The most distinctive residue of this site is a lysine near the end of a helix: its long, positively charged side chain follows an arginine and precedes a second lysine by two positions, giving the surface a strongly basic patch. The target is the anticodon binding domain-containing protein annotated as a bacterial cysteinyl-tRNA ligase, the enzyme family that attaches cysteine to its tRNA. The binder is an antibody Fv, made of VH and VL.

Target sequence: MGQVLGLLPADYAELEEKGGGDLDALMQILIDIRNKLRKEKQFALADEIRDRLKQAGIELKDTPQGTEWKLV

Starting design: VH: QVQLQQWGAGLLKPSETLSLTCGVYGESFSFDSLSWVRQPPGKRLEWIGEIDDDGITIYHPSLKSRVTISLDMSKNQFSLNLTSVTAADTAVYFCARRNYITDITNEPWGQGTLVTVSS VL: DIQMTQSPSFVSASVGDRVTITCRASQGIGKYVAWYQQKPGKAPKLVIYAASKLQSGVPSRFSGSGSGTEFTLTISSLQPEDFATYYCQHYTNIDSFGQGTKLEIK

Folding the sequences together gives this model.
Amino acid sequence: MGQVLGLLPADYAELEEKGGGDLDALMQILIDIRNKLRKEKQFALADEIRDRLKQAGIELKDTPQGTEWKLV
Amino acid sequence: QVQLQQWGAGLLKPSETLSLTCGVYGESFSFDSLSWVRQPPGKRLEWIGEIDDDGITIYHPSLKSRVTISLDMSKNQFSLNLTSVTAADTAVYFCARRNYITDITNEPWGQGTLVTVSS
Amino acid sequence: DIQMTQSPSFVSASVGDRVTITCRASQGIGKYVAWYQQKPGKAPKLVIYAASKLQSGVPSRFSGSGSGTEFTLTISSLQPEDFATYYCQHYTNIDSFGQGTKLEIK
């Protein structure tokens, strides 16, 4: 497992950055879809997205200025 | 604080087009939808439809063929057009705002505009 | 098409009374019910949203409850300014309002 040819520090930072960036992009897509559902007053589906995200360890916070998210 | 102000013609003949405007003041119209609601004399409130901050509309199916709701974002002004009016369209017409991110609905409301369709 | 049916249509009550108004939906609508107060010649004013949440600036004597198909608005100690007509509304997809409950001073 040890040190691999320059891979561990840079590769961990690159993987974490890529994974964090990918999660940010996916969460923005989910929030945008959920906002569309709420615009159309499809609240049951919007609530299901919130509930399933919470089961996956992601909490949403709705404010009049938008929806925020965090890992829990 | 958001405030809504309404204007437009209040007396129409049958077959004319109802045209009302609602101006939104005090805050930007972001993450918001605007609804039109009417109240015939002595009857319940009746939702007509709404338009969101992207210009996407939802109309009540019973009125969909006659109603158009429009948005001018440069003026923060919203229009209601209802074609081919009859006496059944006599009502007080209101606009109301909704933030679609939260669970809050219709707040605030415009002052209302009485539209009378003569016989 | 979801119907909202209010009862009673009319209440005669005194200042200090407890008043309860009921709204029934023809189908399940979750918590997505609002209650409005309307005085003659005025626009409706939001009192309760999401079945039970008190709108900002509304006195705490107003409360709402229910989920699914049956909802209530309660005024715990009626004040002179509370005499008005009250409407329930669902706001899932296509909105619909109840027929109203007129609350008059006895």
């Amino acid at each position: 497992m040890g040190q691999v040819l320059g891979l561990l520090p840079a590769d961990y930072a690159e993987l974490e950055e890529k994974g964090g960036g990918d999660l940010d992009a996916l969460m923005q897509i989910l929030i945008d879809i959920r906002n569309k559902l709420r615009k159309e007053k499809q609240f049951a589906l919007a609530d299901e997205i919130r509930d399933r995200l919470k089961q996956a360890g992601i909490e949403l916070k709705d404010t009049p200025q938008g929806t925020e998210w965090k890992l829990v | 604080q958001v405030q809504l102000q309404q204007w437009g013609a209040g007396l129409l003949k049958p077959s004319e087009t109802l045209s009302l405007t609602c101006g939104v003041y005090g805050e930007s119209f972001s993450f918001d939808s605007l609804s039109w609601v009417r109240q015939p004399p002595g009857k319940r409130l009746e939702w007509i439809g709404e338009i969101d901050d992207d210009g996407i509309t939802i109309y009540h199916p019973s009125l969909k063929s006659r109603v158009t709701i429009s948005l001018d974002m440069s003026k923060n002004q919203f229009s209601l057009n209802l074609t081919s009016v009859t006496a059944a369209d006599t009502a007080v017409y209101f606009c109301a705002r909704r933030n679609y991110i939260t669970d809050i609905t219709n707040e605030p409301w415009g002052q209302g505009t009485l539209v009378t369709v003569s016989s | 098409d979801i119907q909202m049916t209010q009862s009673p249509s009319f209440v005669s009550a005194s200042v200090g009374d407890r008043v309860t108004i009921t709204c029934r939906a023809s189908q399940g609508i979750g918590k997505y019910v609002a209650w409005y107060q309307q005085k003659p010649g005025k626009a409706p004013k939001l009192v309760i949203y999401a079945a039970s949440k008190l709108q900002s600036g509304v006195p705490s004597r107003f409360s709402g409850s229910g989920s699914g198909t049956e909802f209530t608005l309660t005024i715990s100690s009626l004040q002179p300014e509370d005499f008005a007509t009250y409407y329930c509304q669902h706001y899932t997809n296509i909105d619909s309002f109840g027929q109203g409950t007129k609350l008059e001073i006895k």

Numbering runs sequentially along each chain as shown. Structures and binding effects alike are computed, not measured; the effects are plausible, but they remain predictions.

The lysine is K39 of the target, with R38 beside it and K41 just beyond. Next to this basic patch lie F43 and D47 on a helix, N35 further back, and a second surface formed by D62, T63, P64, Q65 and G66. In the starting model, VH D53 and D54 form salt bridges with K39, VH E50 and VL D95 with K41, and VH D103 with R38. VH residues 99 to 102 run along R38 and the D62 to G66 surface, while VL Y32 and Y91 cover F43.

The first variant carries two changes, VH F31->Y and VH R98->Y. F31 rests against Q65, and R98 hydrogen-bonds to the backbone of R38 and K39 while its positive charge sits near that of K41. The pair is predicted to be tolerated, and the starting design remains the best design so far. Y31 still covers Q65 and also reaches G66, while Y98 gives up the backbone bonds and lies against F43. Removing a positive charge from a basic surface may offset the lost hydrogen bonds.

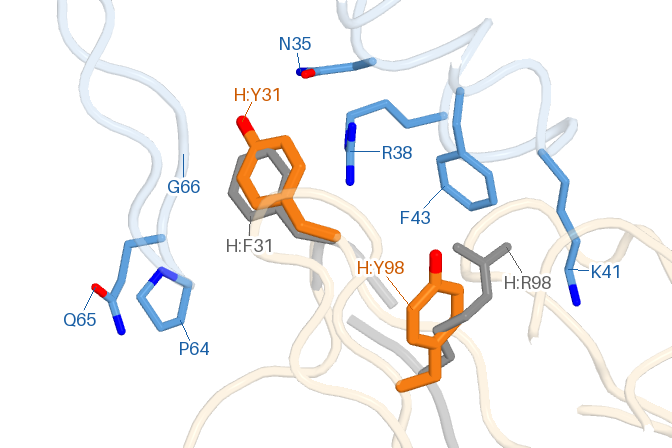
Close-up of VH F31->Y and R98->Y, with the old side chains gray, the new ones orange, and target residues including K41, F43, Q65 and G66 blue. In every panel, a dashed line is a polar contact in that particular model; the text follows the consensus of the predictions, so the two can differ.

Next come VH T102->R and VL Y32->F together. T102 touches T63 and P64, and its backbone hydrogen-bonds to R38; Y32 lies against F43 and D47 and hydrogen-bonds to D47. The double change is predicted to destabilize the complex, so it is not kept. R102 has only marginal contact with R38 and P64, and F32 keeps F43 but loses D47. VH N99 also loses its contacts with P64. A positive charge brought near R38 is a likely handicap, though the variant cannot separate the two changes.

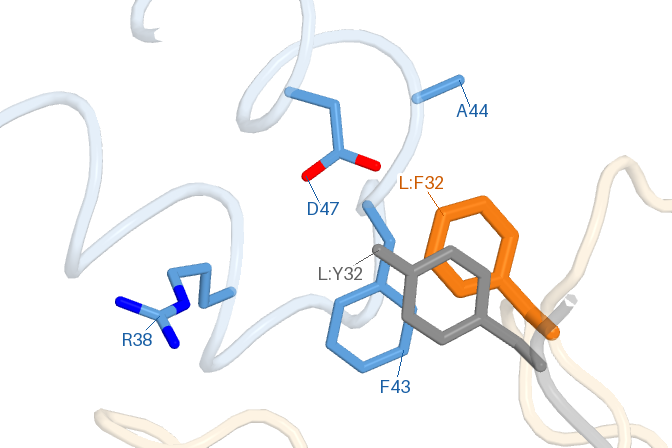
Close-up of VL Y32->F beside target residues R38, F43, A44 and D47.

In another variant, VL Y91->I replaces an aromatic side chain that lies against F43. By the score it is neither superior nor inferior to the best design so far, which stays unchanged. I91 still covers F43, which suggests that a nonpolar side chain is enough here and that an aromatic ring is not required.

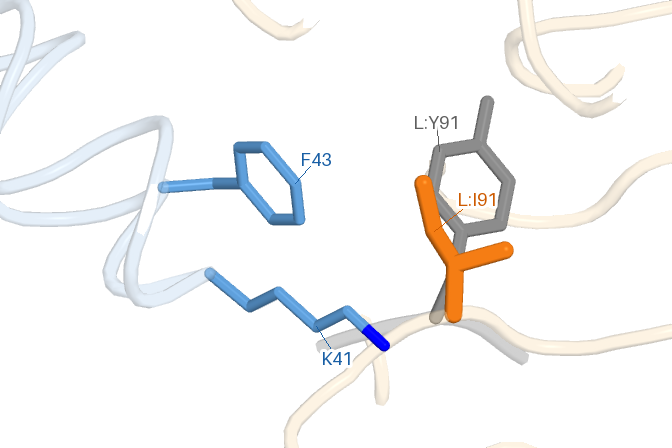
Close-up of VL Y91->I beside target residues K41 and F43.

VH D52->E lengthens an acidic side chain that touches K39. The change is predicted to be harmless, with no gain to carry forward. E52 keeps the contact with K39. The negative charge is the same in both residues, which probably explains why the extra length matters little.

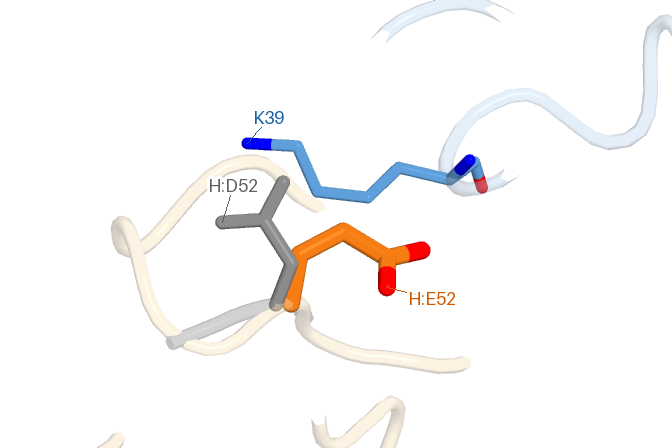
Close-up of VH D52->E beside target residue K39.

The following variant combines VH D54->G with VL Y32->E. D54 forms a salt bridge with K39, and Y32 contacts F43 and D47, with a hydrogen bond to the latter. Together the changes are predicted to be tolerated, and the best design so far is still the starting one. G54 is left with little contact to K39. E32 stays against F43 but places a negative charge near D47, while the neighboring VL K31 gains a salt bridge with D47. That new pairing may compensate for some of what is lost.

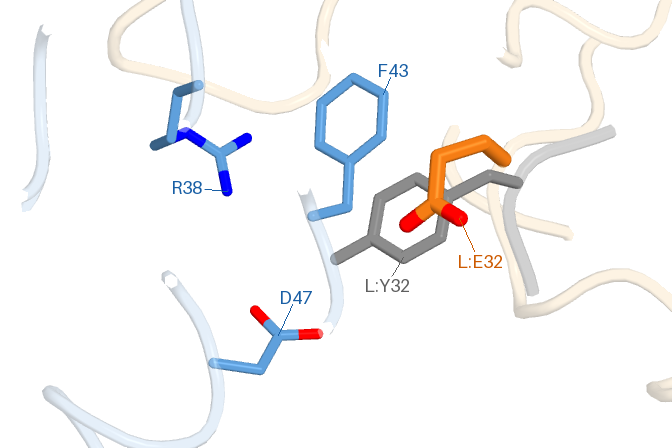
Close-up of VL Y32->E beside target residues R38, F43 and D47.

VH I101->H alters a residue in the middle of the CDR-H3 contact surface. I101 touches N35, D62, T63 and G66, and its backbone hydrogen-bonds to R38. The prediction shows no clear effect in either direction, and I101 stays. H101 contacts only P64 and G66, and the backbone bond to R38 is gone. So many lost contacts would suggest a penalty, and the contacts do not explain why none appears.

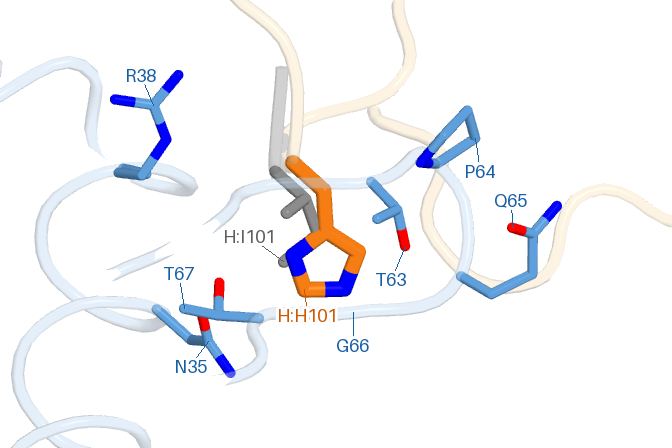
Close-up of VH I101->H beside target residues including N35, R38, T63, P64 and G66.

At the neighboring position, VH Y100->E replaces an aromatic residue that lies against K39 and whose backbone hydrogen-bonds to R38. This change is predicted to be damaging and is dropped. E100 does gain a salt bridge with K39, yet the backbone bond to R38 disappears. The likely reading is that one more acid near K39 does not make up for the lost bond and the smaller, nonaromatic side chain.

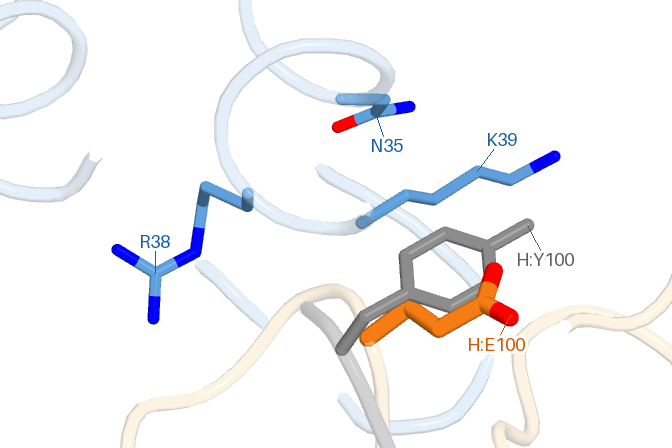
Close-up of VH Y100->E beside target residues N35, R38 and K39.

VH Y100->H starts from the same tyrosine, with the same K39 contact and backbone bond to R38. It is also inferior by the score, and Y100 is retained. H100 still touches K39, but again without the backbone hydrogen bond to R38. Histidine is aromatic but smaller than tyrosine, so an aromatic ring alone does not seem to be enough at this position.

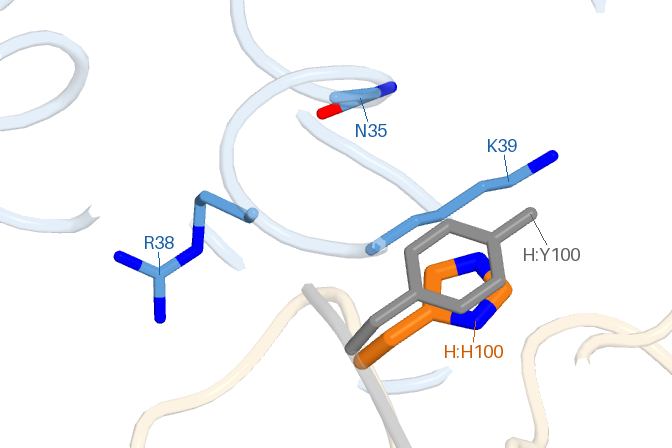
Close-up of VH Y100->H beside target residues N35, R38 and K39.

Two CDR-H2 changes, VH E50->D and VH I58->T, appear together in the next variant. E50 forms a salt bridge with K41, and I58 touches E40. The combination is predicted to be harmless, and neither change is taken up. D50 preserves the salt bridge with K41, while T58 makes no lasting contact with the target. Keeping the negative charge opposite K41 probably accounts for much of the tolerance.

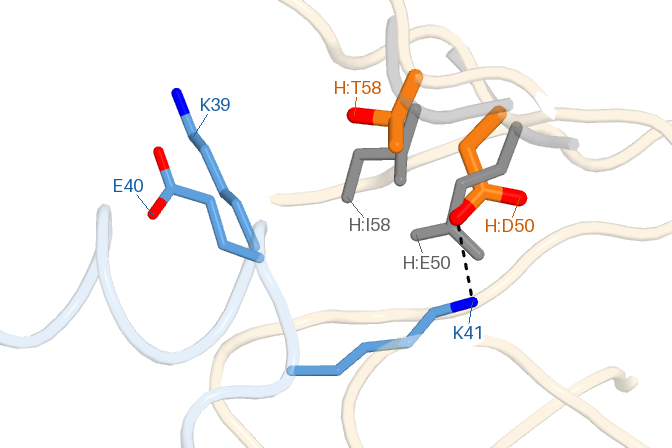
Close-up of VH E50->D and I58->T beside target residues K39, E40 and K41.

VH F31->M and VL T92->S form another pair. F31 rests against Q65, and T92 makes only slight contact with K41 and F43. The pair is predicted to be tolerated, leaving the best design so far as it was. M31 covers both Q65 and G66, and S92 gains a hydrogen bond to the backbone of K41. A flexible nonpolar side chain seems able to replace the phenyl ring at position 31, although the partner change blurs that reading.

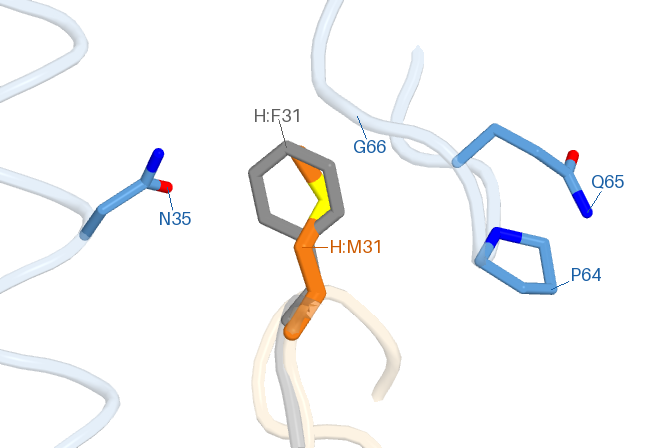
Close-up of VH F31->M beside target residues N35, P64, Q65 and G66.

VH Y100->W returns to the tyrosine that contacts K39 and bonds through its backbone to R38. It scores level with the best design so far, and Y100 stays in place. W100 keeps both interactions and adds contact with N35, but N99 loses its contacts with P64 and I101 its contact with N35. A large aromatic side chain that leaves the backbone bond intact appears acceptable here, with gains and losses roughly in balance.

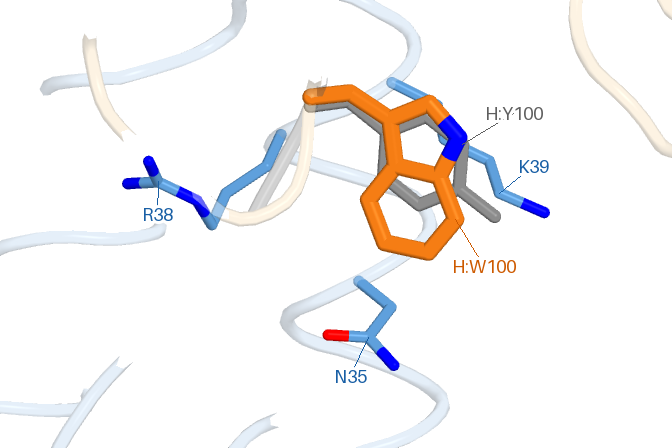
Close-up of VH Y100->W beside target residues N35, R38 and K39.

VH I58->D puts an acid in place of the isoleucine that touches E40. The change is predicted to be harmless, and it is not carried forward. D58 has no lasting contact with the target. Since the E40 contact can vanish at no visible cost, I58 probably contributes little to the modelled binding.

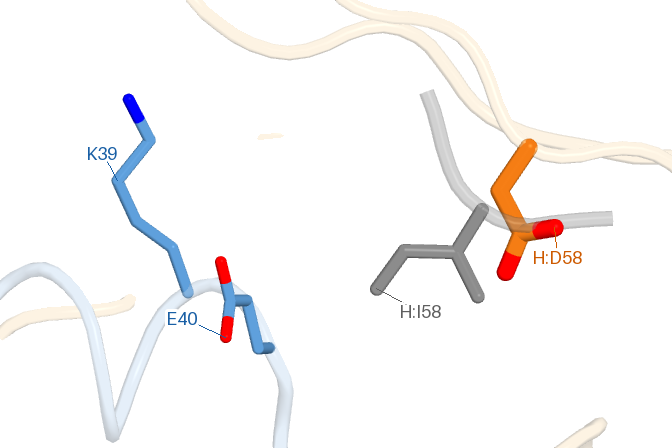
Close-up of VH I58->D beside target residues K39 and E40.

VH F31->W enlarges the aromatic side chain that rests against Q65. It is predicted to be harmful, and F31 is kept. W31 touches both Q65 and G66, and the I58 contact with E40 is lost. The added contact with G66 would not suggest a penalty, so the contacts leave this result unexplained; the larger side chain may simply fit less well.

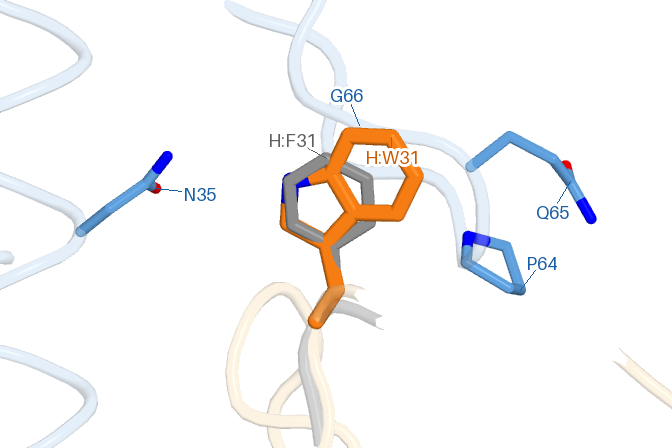
Close-up of VH F31->W beside target residues N35, P64, Q65 and G66.

VH T102->I changes the CDR-H3 residue that touches T63 and P64 and hydrogen-bonds through its backbone to R38. The change is predicted to be advantageous, and the design carrying I102 becomes the best design so far. I102 keeps all of these interactions and extends its contact to D62. The larger nonpolar side chain probably covers more of this surface, and it brings no positive charge near R38.

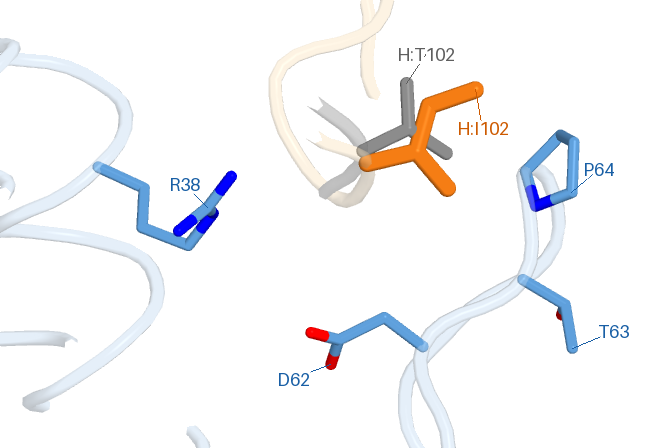
Close-up of VH T102->I beside target residues R38, D62, T63 and P64.

On that I102 background, the next variant joins VH S33->W with VL Y32->F. S33 has no lasting contact with the target, while Y32 lies against F43 and hydrogen-bonds to D47. The double change is predicted to stabilize the complex, and both changes are carried forward alongside I102. W33 spreads over R38, K39, K41 and F43 and hydrogen-bonds to the backbone of K39; F32 keeps F43 and gives up D47. The broad new aromatic contact is the likelier source of the gain, but the pair does not isolate it.

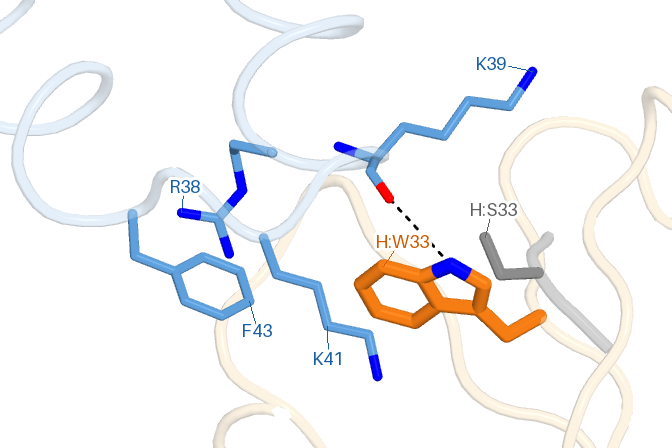
Close-up of VH S33->W beside target residues R38, K39, K41 and F43.

With W33, I102 and F32 in place, a further variant carries VH F31->K and VH D52->E. F31 now touches both Q65 and G66, and D52 touches K39. The pair is predicted to be severely damaging, and neither change is kept. The model no longer places the binder reliably on the target, so there are no new contacts to interpret. D52->E is harmless alone in the starting design, so suspicion falls on K31, which swaps a nonpolar side chain for a positive charge.

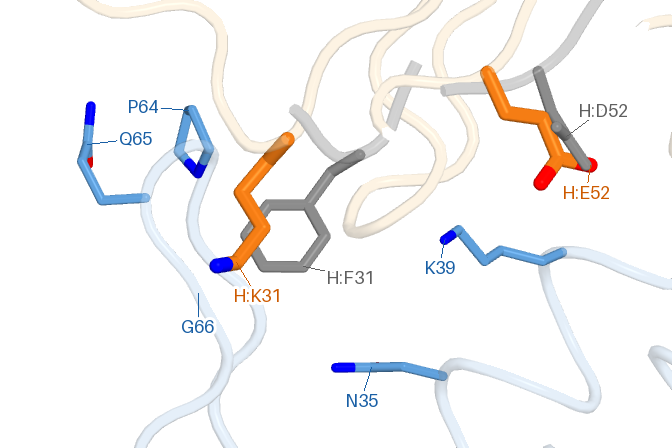
Close-up of VH F31->K and D52->E beside target residues including N35, K39, P64, Q65 and G66.

Another variant combines VH W33->F with VH Y100->W. W33 covers R38, K39, K41 and F43 and bonds to the backbone of K39; Y100 touches K39 and bonds through its backbone to R38. The combination is predicted to destabilize the complex strongly, so W33 and Y100 remain. F33 reaches only K39 and K41, without the hydrogen bond, and W100 touches N35 and K39 but loses its bond to R38. I102 loses its backbone bond to R38 as well. Phenylalanine is smaller than tryptophan and its side chain cannot hydrogen-bond, which may explain part of the loss.

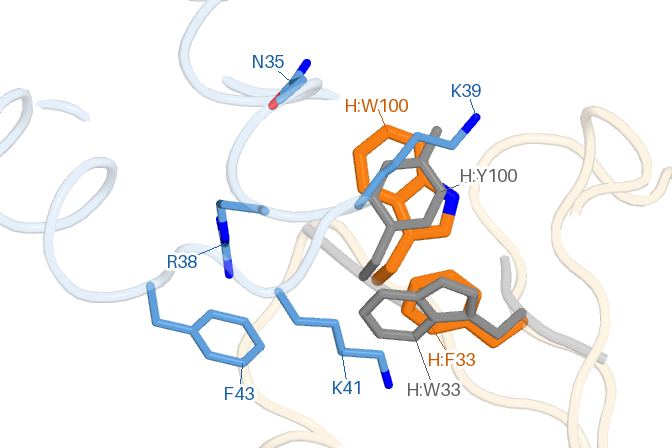
Close-up of VH W33->F and Y100->W beside target residues N35, R38, K39, K41 and F43.

The overall best design is therefore the start with three changes, VH S33->W, VH T102->I and VL Y32->F. It is predicted to be far superior to the starting design, and its modelled interface is confident.

Final design: VH: QVQLQQWGAGLLKPSETLSLTCGVYGESFSFDWLSWVRQPPGKRLEWIGEIDDDGITIYHPSLKSRVTISLDMSKNQFSLNLTSVTAADTAVYFCARRNYIIDITNEPWGQGTLVTVSS VL: DIQMTQSPSFVSASVGDRVTITCRASQGIGKFVAWYQQKPGKAPKLVIYAASKLQSGVPSRFSGSGSGTEFTLTISSLQPEDFATYYCQHYTNIDSFGQGTKLEIK

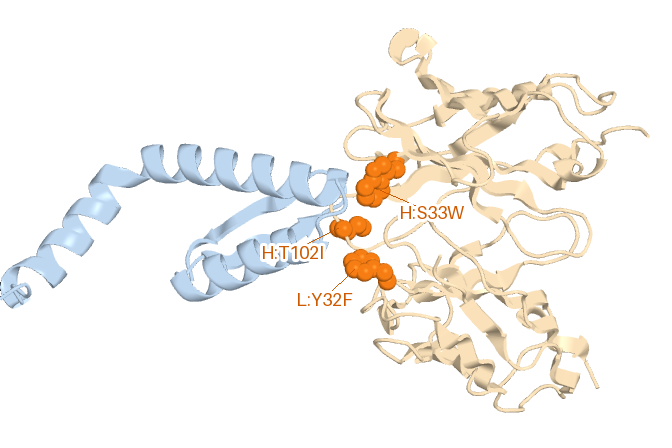
The whole final complex, with the target pale blue, the binder pale orange, and the side chains that differ from the start shown as orange spheres.

For this target, the predictions favor a binder that surrounds the basic patch with acids and covers the nearby surfaces with aromatic and nonpolar side chains. Around K39 and K41, the acids at VH 50, 52, 53 and 54 suit the positive charges. Aspartate and glutamate look interchangeable at 52, and probably at 50. Losing the acid at 54 is tolerated in a paired variant, so no single one of these contacts should be assumed essential.

The predictions favor tryptophan at VH 33, where it spans the basic patch and F43, although its benefit is never separated from that of VL F32. VH 100 calls for a large aromatic side chain that preserves the backbone bond to R38: tyrosine serves, tryptophan is acceptable in the starting design, and glutamate and histidine are poor choices. At VH 102, isoleucine is favored against D62, T63 and P64, while arginine is best avoided, with the caution that it appears only in a pair.

VH 31 favors a side chain of moderate size, such as phenylalanine. Tyrosine and methionine are tolerated in pairs, tryptophan is harmful, and lysine is suspect. VL 32 and 91 need mainly to cover F43, and VH 58 seems free to vary. More broadly, the predictions advise against adding positive charge near R38, and against trading a well-placed backbone bond for one more salt bridge to K39.